# Side-chain preferences of an antibody Fv at an acidic site on an antidote protein

A surface that mixes carboxylates with exposed hydrophobic side chains poses a chemical problem: a binder must cover the nonpolar patches without burying charges unpaired. The target here, an addiction module antidote protein from an unclassified Bradyrhizobium, presented such a surface on its helices and nearby loops. All structures and binding outcomes below came from computational prediction, not measurement.

Target sequence: MSDRKADAKLFRDNPEAIAAYLSDAFEENDIDVILMAMNRVMRAQNVQALARESGLRRDKLYVTFSGETEPFLYRVMALLNALGVGLTVKARPPRPIPPRPKLGRPRKRSAGAPVD

Starting Fv: VH: QVQLVESGGGVVRPGRSLRLSCAASGFTIRSYNFNWVRQAPGKGLEWVAYIITKIDLIYYRDSVKGRFTISRDDSKNTLYLQMNSLRTEDTAVYYCARAKKYRYYGDGPEVSEEVWGLGTTVTVSS VL: DIVMTQSPLSLSVTPGEPASISCRSSQSLVRFNRPSKLDWYLQKPGHSPQLLIYLVSKRASGVPDRFSGSGSGTEYTLKISRVEAEDVGVYYCMQSRTGPFTFGQGTKLEIK

Structure prediction before any mutation:
Amino acid sequence: MSDRKADAKLFRDNPEAIAAYLSDAFEENDIDVILMAMNRVMRAQNVQALARESGLRRDKLYVTFSGETEPFLYRVMALLNALGVGLTVKARPPRPIPPRPKLGRPRKRSAGAPVD
Amino acid sequence: QVQLVESGGGVVRPGRSLRLSCAASGFTIRSYNFNWVRQAPGKGLEWVAYIITKIDLIYYRDSVKGRFTISRDDSKNTLYLQMNSLRTEDTAVYYCARAKKYRYYGDGPEVSEEVWGLGTTVTVSS
Amino acid sequence: DIVMTQSPLSLSVTPGEPASISCRSSQSLVRFNRPSKLDWYLQKPGHSPQLLIYLVSKRASGVPDRFSGSGSGTEYTLKISRVEAEDVGVYYCMQSRTGPFTFGQGTKLEIK
């Protein structure tokens, strides 16, 4: 787990850093990564103060962003607003059709490959 | 061509350190997530560590936590595993693997191909 | 930690015959209403592992349709409908539902 003191130095009272970090997480387009990033940022704050500002109870903040459940969107927005950031949307480039990789021979461990 | 190449293995006595490198070519490490996986001689696979590079989150198995550290150098497109206080039970081939990545467009995940290196051998013996 | 237990640990199969490998987890791998993060890997002799099946039942790109995966909760199965000589190696299930990620012990598949 991340170091809470180091995370506080990075993210507490720093909406520019929070926005950059969470934007990177959202670009992964994977809810697990998004929730992990939001949890890290949330736990770097004064969570009691964050609960008051977001209108979510402290225990609900921990459960909602634990990765156990998918949060309702309004809770995500409430947390982001309390962190001093917001959501925007951008057009994505058209998704390319991935090349069709074949089940090939895995790269073999070469006999006599140098060790150090 | 997409590759991962591990290096830095060797033979060391218990209590010493080694740093493994995992050099990527054909893709940018910052865009993907990685596992370190090891395999003791004649044994099965064992997960060691996982990094979500874009958000700099790292998880370790308990037996290496505090002794092993993942780092990376994006300018060299290389991932590192610093292994301190090595023990005989750390003896294994160490693999660096680019993890599959779920991308959620609507309901379905998008999965990228996994890439595994050939491994580098670490031997810890008296 | 979630313990993954494979059976059998060794399997000898006549070419063209089916094979089945099971994997049991010590805890449910279900998450939300989404497929479990349960994968199958093949390690051919002298090679690195390669992904065969992800999310219980989805074949990785280039994997033949004779490989199929199924299961839910704590019980998962990899099936090979007709074993071929190139299928020789050790098969591992792996969960990435919860850290630490864990592999099963492996199932060695050989040709009779």

Numbering is sequential along each chain. Binder residues are marked VH or VL, and unmarked residues belong to the target. Each variant was built from and compared with the incumbent, the best design so far.

## Round 1: VH p.Lys101Arg

VH p.Lys101Arg left the predicted stability of the complex about the same and was not kept. Although the pose shifted, either side chain at this CDR-H3 position formed a salt bridge with target Glu28, suggesting that the two cations were interchangeable.

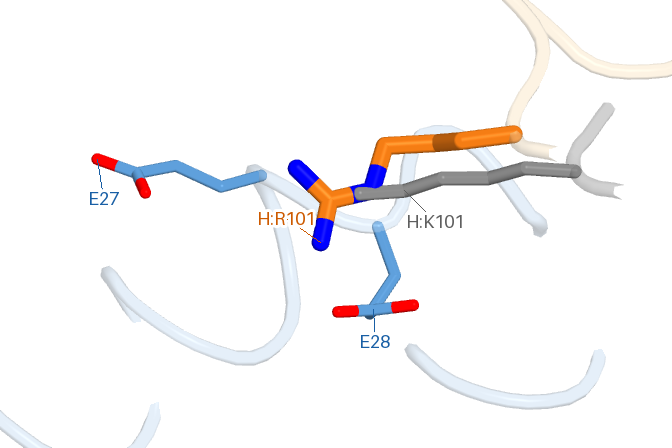
VH p.Lys101Arg near target Glu27 and Glu28, with the old side chain gray, the new one orange and target residues blue. Only one of the repeated predictions is pictured each time, with dashes for its possible hydrogen bonds; the text goes by what most predictions agree on, which may be fewer bonds.

## Round 2: VH p.Arg103Leu

VH p.Arg103Leu was predicted to stabilize the complex and was carried forward. The CDR-H3 arginine had sat close to target Arg92, whereas leucine, in a shifted pose, made a backbone hydrogen bond to Asn29. Its neighbors VH Tyr102 and VH Tyr104 gained hydrogen bonds to Asn29 and Pro93, respectively. Relief of charge repulsion probably let the loop settle.

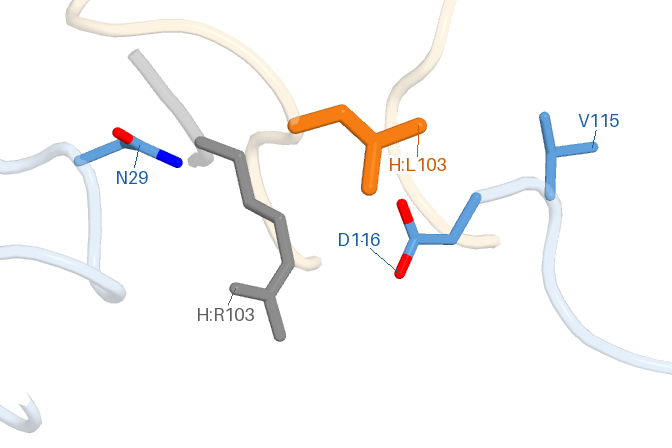
VH p.Arg103Leu with target Asn29, Val115 and Asp116, the old binder superimposed on the new pose.

## Round 3: VH p.Ile55Leu and VL p.Arg31Lys

Together, VH p.Ile55Leu and VL p.Arg31Lys were predicted to stabilize the complex greatly, and both were kept. In CDR-H2, leucine preserved isoleucine's contacts with target Tyr21, Asp24 and Ala25 and recovered the starting design's backbone hydrogen bonds to Tyr21 and Arg40. The VH Asp56 backbone also bonded to Arg40.

In CDR-L1, lysine retained the Asp32 salt bridge and the bond to the Gly67 backbone while adding contact with Glu68. Leucine's different branching may have seated its loop better, but neither edit was tested alone.

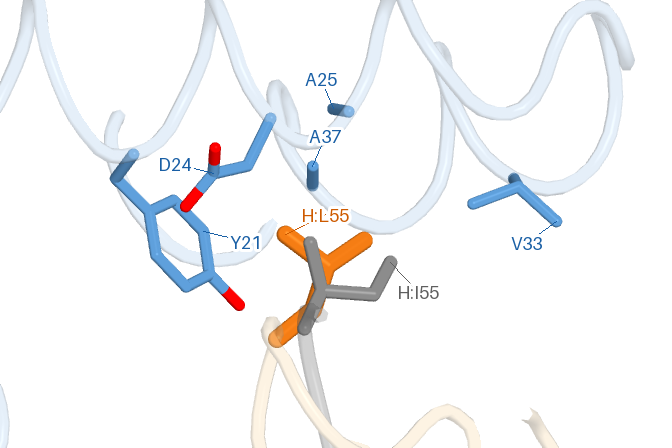
VH p.Ile55Leu among target Tyr21, Asp24, Ala25, Val33 and Ala37.

## Round 4: VH p.Asn33Tyr and VL p.Gly99Pro

The pairing of VH p.Asn33Tyr with VL p.Gly99Pro was predicted to stabilize the complex and became the incumbent. Tyrosine in CDR-H1 kept asparagine's hydrogen bond to target Glu28 and also rested against Glu28 and Val33. Proline in CDR-L3 met Met36, where glycine had made no lasting contact. The pose moved, and VH Lys54 gained a salt bridge to Glu28. Either edit could have helped by covering nonpolar surface.

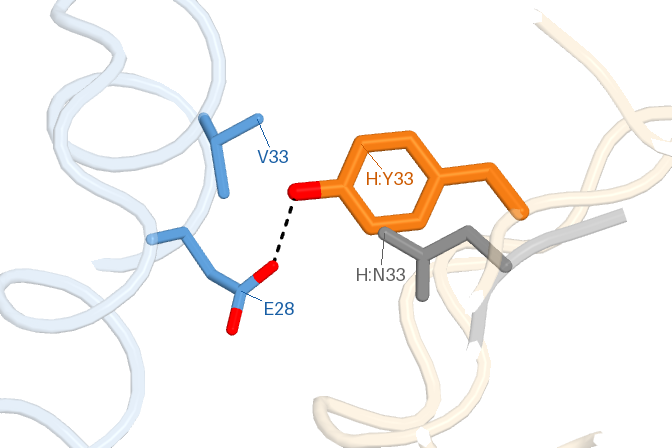
VH p.Asn33Tyr beside target Glu28 and Val33.

## Round 5: VH p.Lys54Tyr and VH p.Asp107Gln

VH p.Lys54Tyr with VH p.Asp107Gln was predicted to destabilize the complex, so the incumbent stood. The CDR-H2 tyrosine lay against target Asp24 and Glu28 but could not replace lysine's salt bridges to Glu27 and Glu28. Glutamine in CDR-H3 lost aspartate's bridge to Arg95. Lost charge pairing was the likely cost.

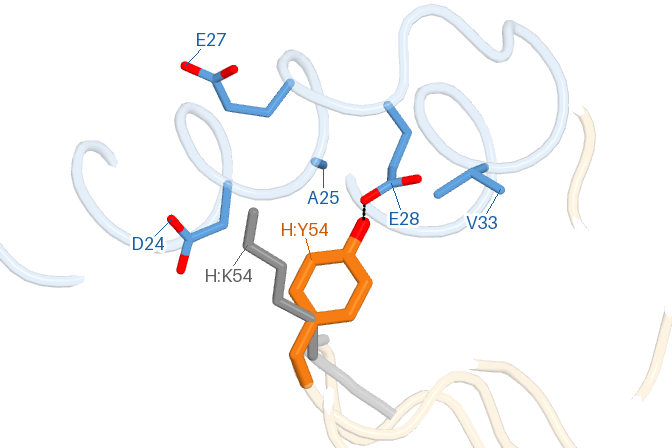
VH p.Lys54Tyr facing target Asp24, Glu27 and Glu28.

## Round 6: VH p.Leu55His and VL p.Arg34Leu

Predicted destabilization followed VH p.Leu55His and VL p.Arg34Leu, and neither was retained. Histidine kept leucine's contacts and added a hydrogen bond to target Glu28, but Glu28 lost its bridge to VH Lys54 and its packing with VH Tyr33. Histidine may thus have competed with existing partners. The CDR-L1 edit removed a cation that had only grazed Asp30 and Ile31.

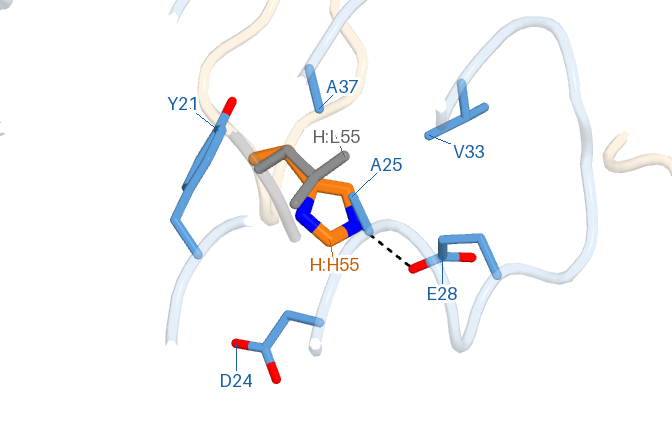
VH p.Leu55His near target Tyr21, Asp24, Ala25 and Glu28.

## Round 7: VH p.Ile52Glu and VL p.Phe32Ser

VH p.Ile52Glu and VL p.Phe32Ser were predicted to destabilize the complex severely and were discarded. The CDR-H2 edit traded hydrophobic contact with target Val33 for a carboxylate near Glu28, which separated from VH Tyr33. In CDR-L1, phenylalanine had spanned Ile31, Leu35, Thr69 and Glu70, whereas serine reached only Glu70, hydrogen-bonding to it. Repulsion and lost burial plausibly both contributed.

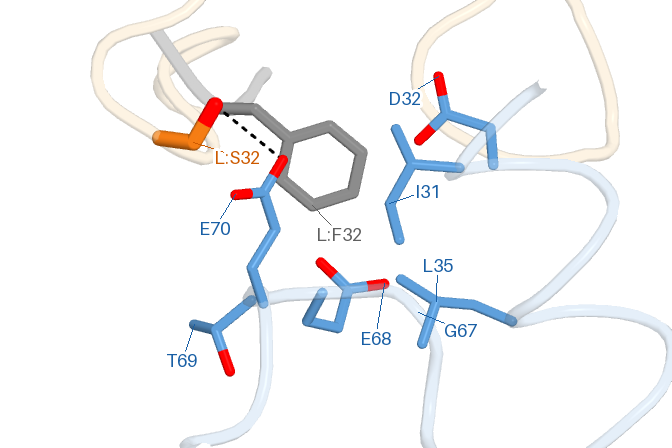
VL p.Phe32Ser with target Ile31, Leu35, Thr69 and Glu70.

## Round 8: VH p.Lys54Asn and VL p.Phe32Ile

Combining VH p.Lys54Asn and VL p.Phe32Ile was predicted to destabilize the complex, leaving the incumbent in place. The short, neutral asparagine lost the bridges to target Glu27 and Glu28. In a shifted pose, isoleucine gave up the ring's contacts and merely brushed Glu68 and Thr69, suggesting that reach mattered there as well as hydrophobicity.

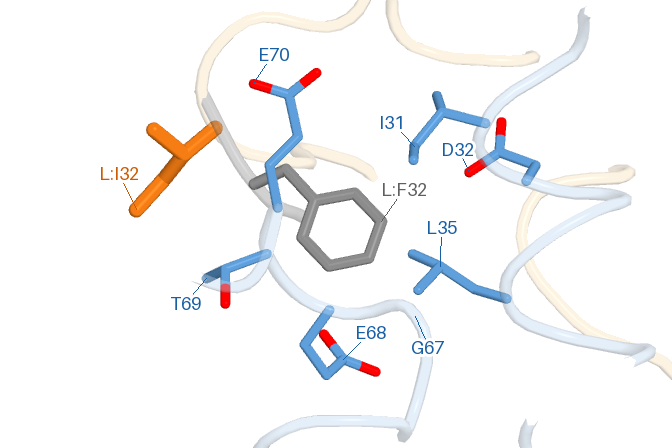
VL p.Phe32Ile with target Ile31, Leu35 and Gly67 through Glu70.

## Round 9: VH p.Tyr33Leu and VH p.Lys54His

With VH p.Tyr33Leu and VH p.Lys54His, the complex was predicted to be less stable, and both were dropped. Leucine could not hydrogen-bond to target Glu28 and scarcely reached Val33. Histidine offered Glu28 a hydrogen bond in place of lysine's salt bridges, and the VH Lys101 bridge also disappeared. The acidic cluster was probably left less well compensated.

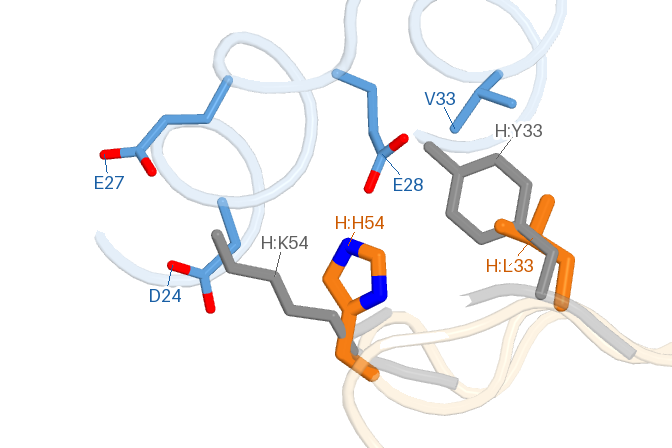
VH p.Lys54His and VH p.Tyr33Leu around target Asp24, Glu27, Glu28 and Val33.

## Round 10: VH p.Lys101Arg

In this newer background, VH p.Lys101Arg again had little predicted effect on stability and was not adopted. Arginine reproduced lysine's salt bridge to target Glu28, and no other contacts changed.

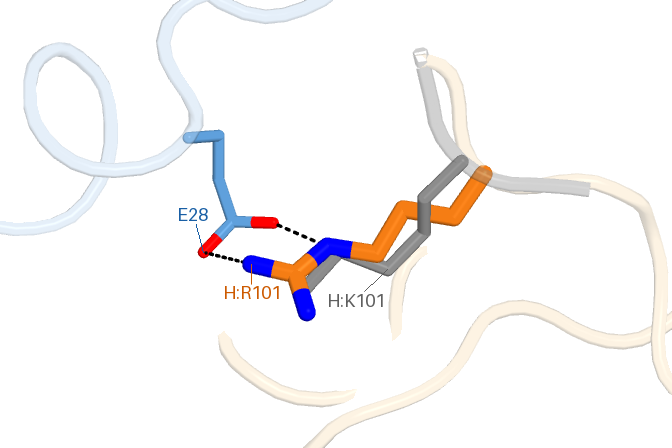
VH p.Lys101Arg beside target Glu28.

## Round 11: VH p.Tyr102His and VH p.Tyr105Phe

VH p.Tyr102His and VH p.Tyr105Phe were predicted neither to stabilize nor to destabilize the complex, and the incumbent remained. Histidine, like the tyrosine it replaced, made only glancing contact near target Asp30. Phenylalanine exchanged contact with Arg95 for Asn29, while VH Tyr104 took up Arg95 and Pro96. This stretch of CDR-H3 apparently could redistribute its contacts at little cost.

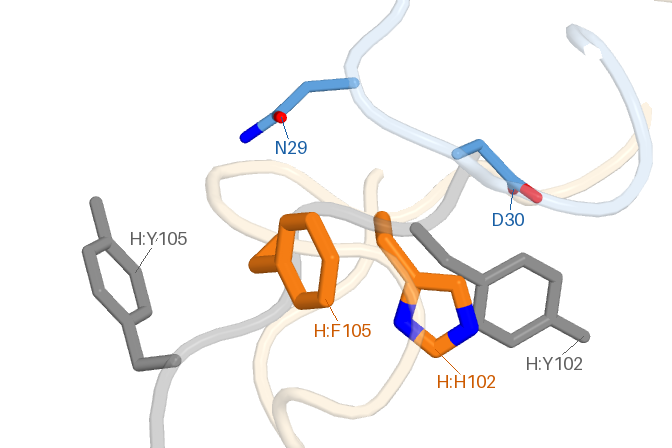
VH p.Tyr105Phe and VH p.Tyr102His near target Asn29 and Asp30, the old binder overlaid on the new pose.

## Round 12: VH p.Tyr33His and VH p.Leu103Lys

Computed stability hardly moved with VH p.Tyr33His and VH p.Leu103Lys, which were not kept. Histidine preserved the hydrogen bond to target Glu28 without tyrosine's packing. Lysine bonded to the Glu27 backbone, whereas leucine had by then only skirted Asn29. VH Lys101 lost its Glu28 bridge and VL Lys37 gained one to Asp30, so gains may have offset losses.

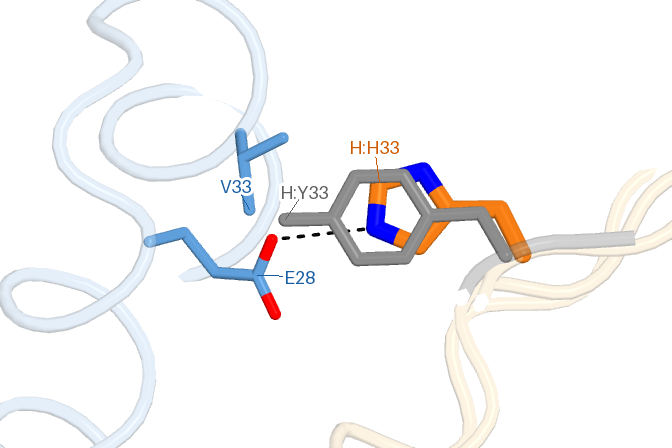
VH p.Tyr33His beside target Glu28 and Val33.

## Round 13: VH p.Leu57His and VL p.Arg34Tyr

VH p.Leu57His plus VL p.Arg34Tyr was predicted to destabilize the complex and was set aside. The CDR-H2 leucine had covered target Met36, Ala37 and Arg40, while histidine touched Met36 and Ser2. VH Tyr59 and VL Pro99 both lost Met36. The new tyrosine leaned on Ile31, but disruption of the nonpolar cluster around Met36 may have mattered more.

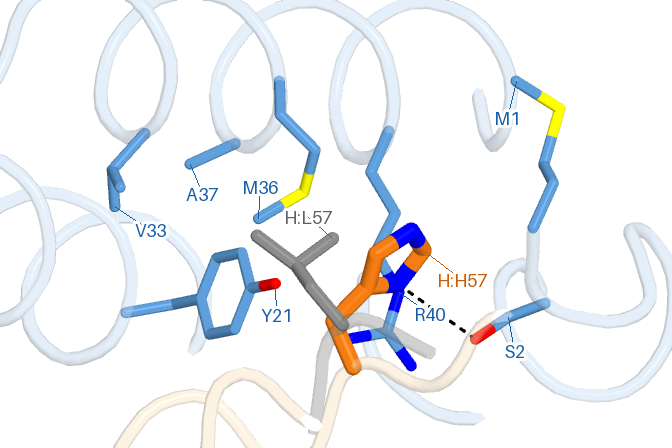
VH p.Leu57His among target Ser2, Met36, Ala37 and Arg40.

## Round 14: VH p.Leu55Trp and VH p.Lys101His

A large predicted destabilization accompanied VH p.Leu55Trp and VH p.Lys101His, and the incumbent held. Tryptophan extended leucine's footprint to target Glu28 and Val33, but the pose shifted: VH Ile52 lost Val33, and Glu28 lost its VH Lys54 bridge and VH Tyr33 packing. Histidine reduced the other Glu28 bridge to a hydrogen bond. Crowding and lost charge were both plausible causes.

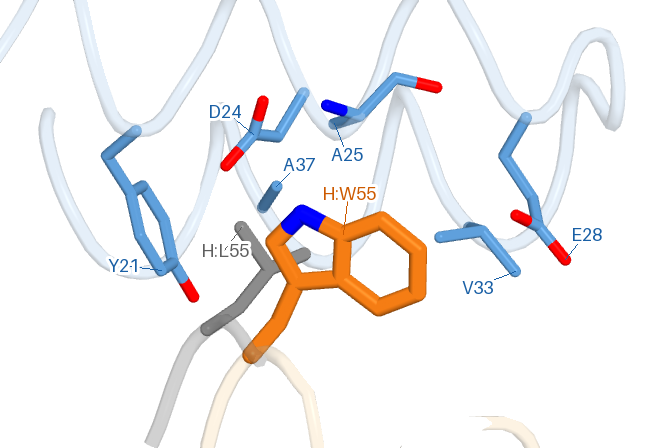
VH p.Leu55Trp among target Tyr21, Asp24, Ala25, Glu28 and Val33.

## Round 15: VH p.Asp107Tyr

VH p.Asp107Tyr was predicted to be roughly neutral for stability and was not retained. A salt bridge to target Arg95 gave way to contact with Ile31 and a hydrogen bond to Asp32. The bridge therefore seemed replaceable, pointing tentatively to VH Lys54 as the greater loss in round 5.

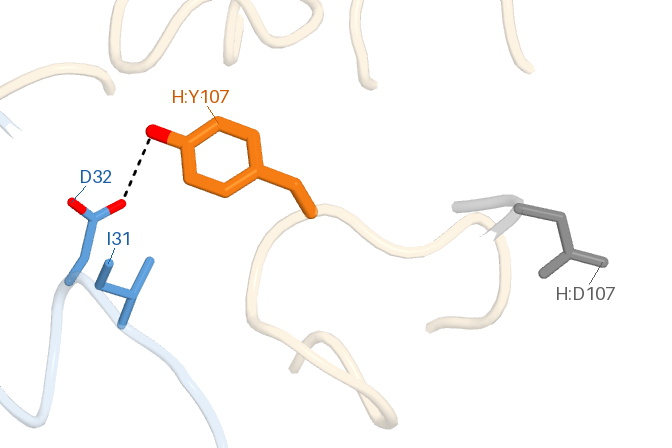
VH p.Asp107Tyr near target Ile31 and Asp32, the old binder superimposed on the new pose.

## Round 16: VH p.Tyr33His and VL p.Thr98Asn

VH p.Tyr33His with VL p.Thr98Asn left predicted stability essentially unchanged, and neither was adopted. Histidine again kept the target Glu28 hydrogen bond while losing tyrosine's packing. In CDR-L3, asparagine hydrogen-bonded to Glu68, which threonine had hardly reached, perhaps compensating.

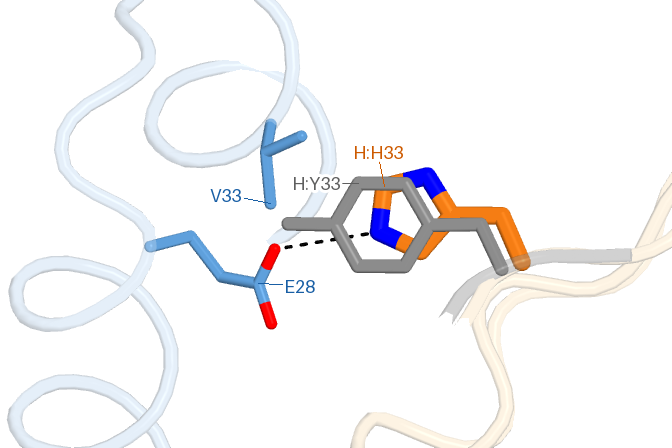
VH p.Tyr33His with target Glu28 and Val33.

## The best design and what the predictions favored

The round 4 design ranked best overall and was predicted to form a far more stable complex than the start. It carried VH p.Asn33Tyr, VH p.Ile55Leu, VH p.Arg103Leu, VL p.Arg31Lys and VL p.Gly99Pro, and its interface was modeled with confidence.

Final Fv: VH: QVQLVESGGGVVRPGRSLRLSCAASGFTIRSYYFNWVRQAPGKGLEWVAYIITKLDLIYYRDSVKGRFTISRDDSKNTLYLQMNSLRTEDTAVYYCARAKKYLYYGDGPEVSEEVWGLGTTVTVSS VL: DIVMTQSPLSLSVTPGEPASISCRSSQSLVKFNRPSKLDWYLQKPGHSPQLLIYLVSKRASGVPDRFSGSGSGTEYTLKISRVEAEDVGVYYCMQSRTPPFTFGQGTKLEIK

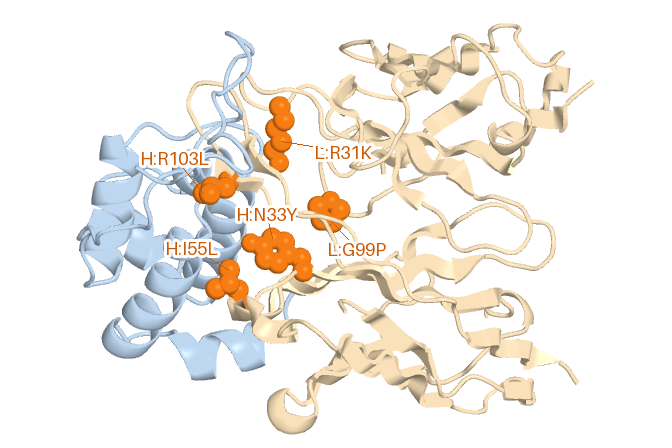
The final complex, with the target pale blue, the binder pale orange and side chains that differ from the start as orange spheres.

The predictions favored cations facing the target's carboxylates: VH Lys54 at Glu27 and Glu28, lysine or arginine at VH 101 beside Glu28, VL Lys31 and VL Lys37 at Asp32, and VL Arg97 at Glu68. At VH 33 they favored a ring able to hydrogen-bond to Glu28, with histidine tolerated in place of tyrosine in paired edits.

Nonpolar patches called for fitted hydrophobic residues: VH Ile52 at Val33, VH Leu55 at Tyr21 and Ala25, VL Phe32 across Ile31 and Leu35, and VH Leu57, VH Tyr59 and VL Pro99 around Met36.

The predictions disfavored arginine at VH 103, although lysine was tolerated in a pair. They also argued against an acid at VH 52, loss of charge at VH 54, histidine or tryptophan at VH 55, histidine at VH 57 and smaller residues at VL 32. These latter cautions rested on paired edits, so each remained an inference.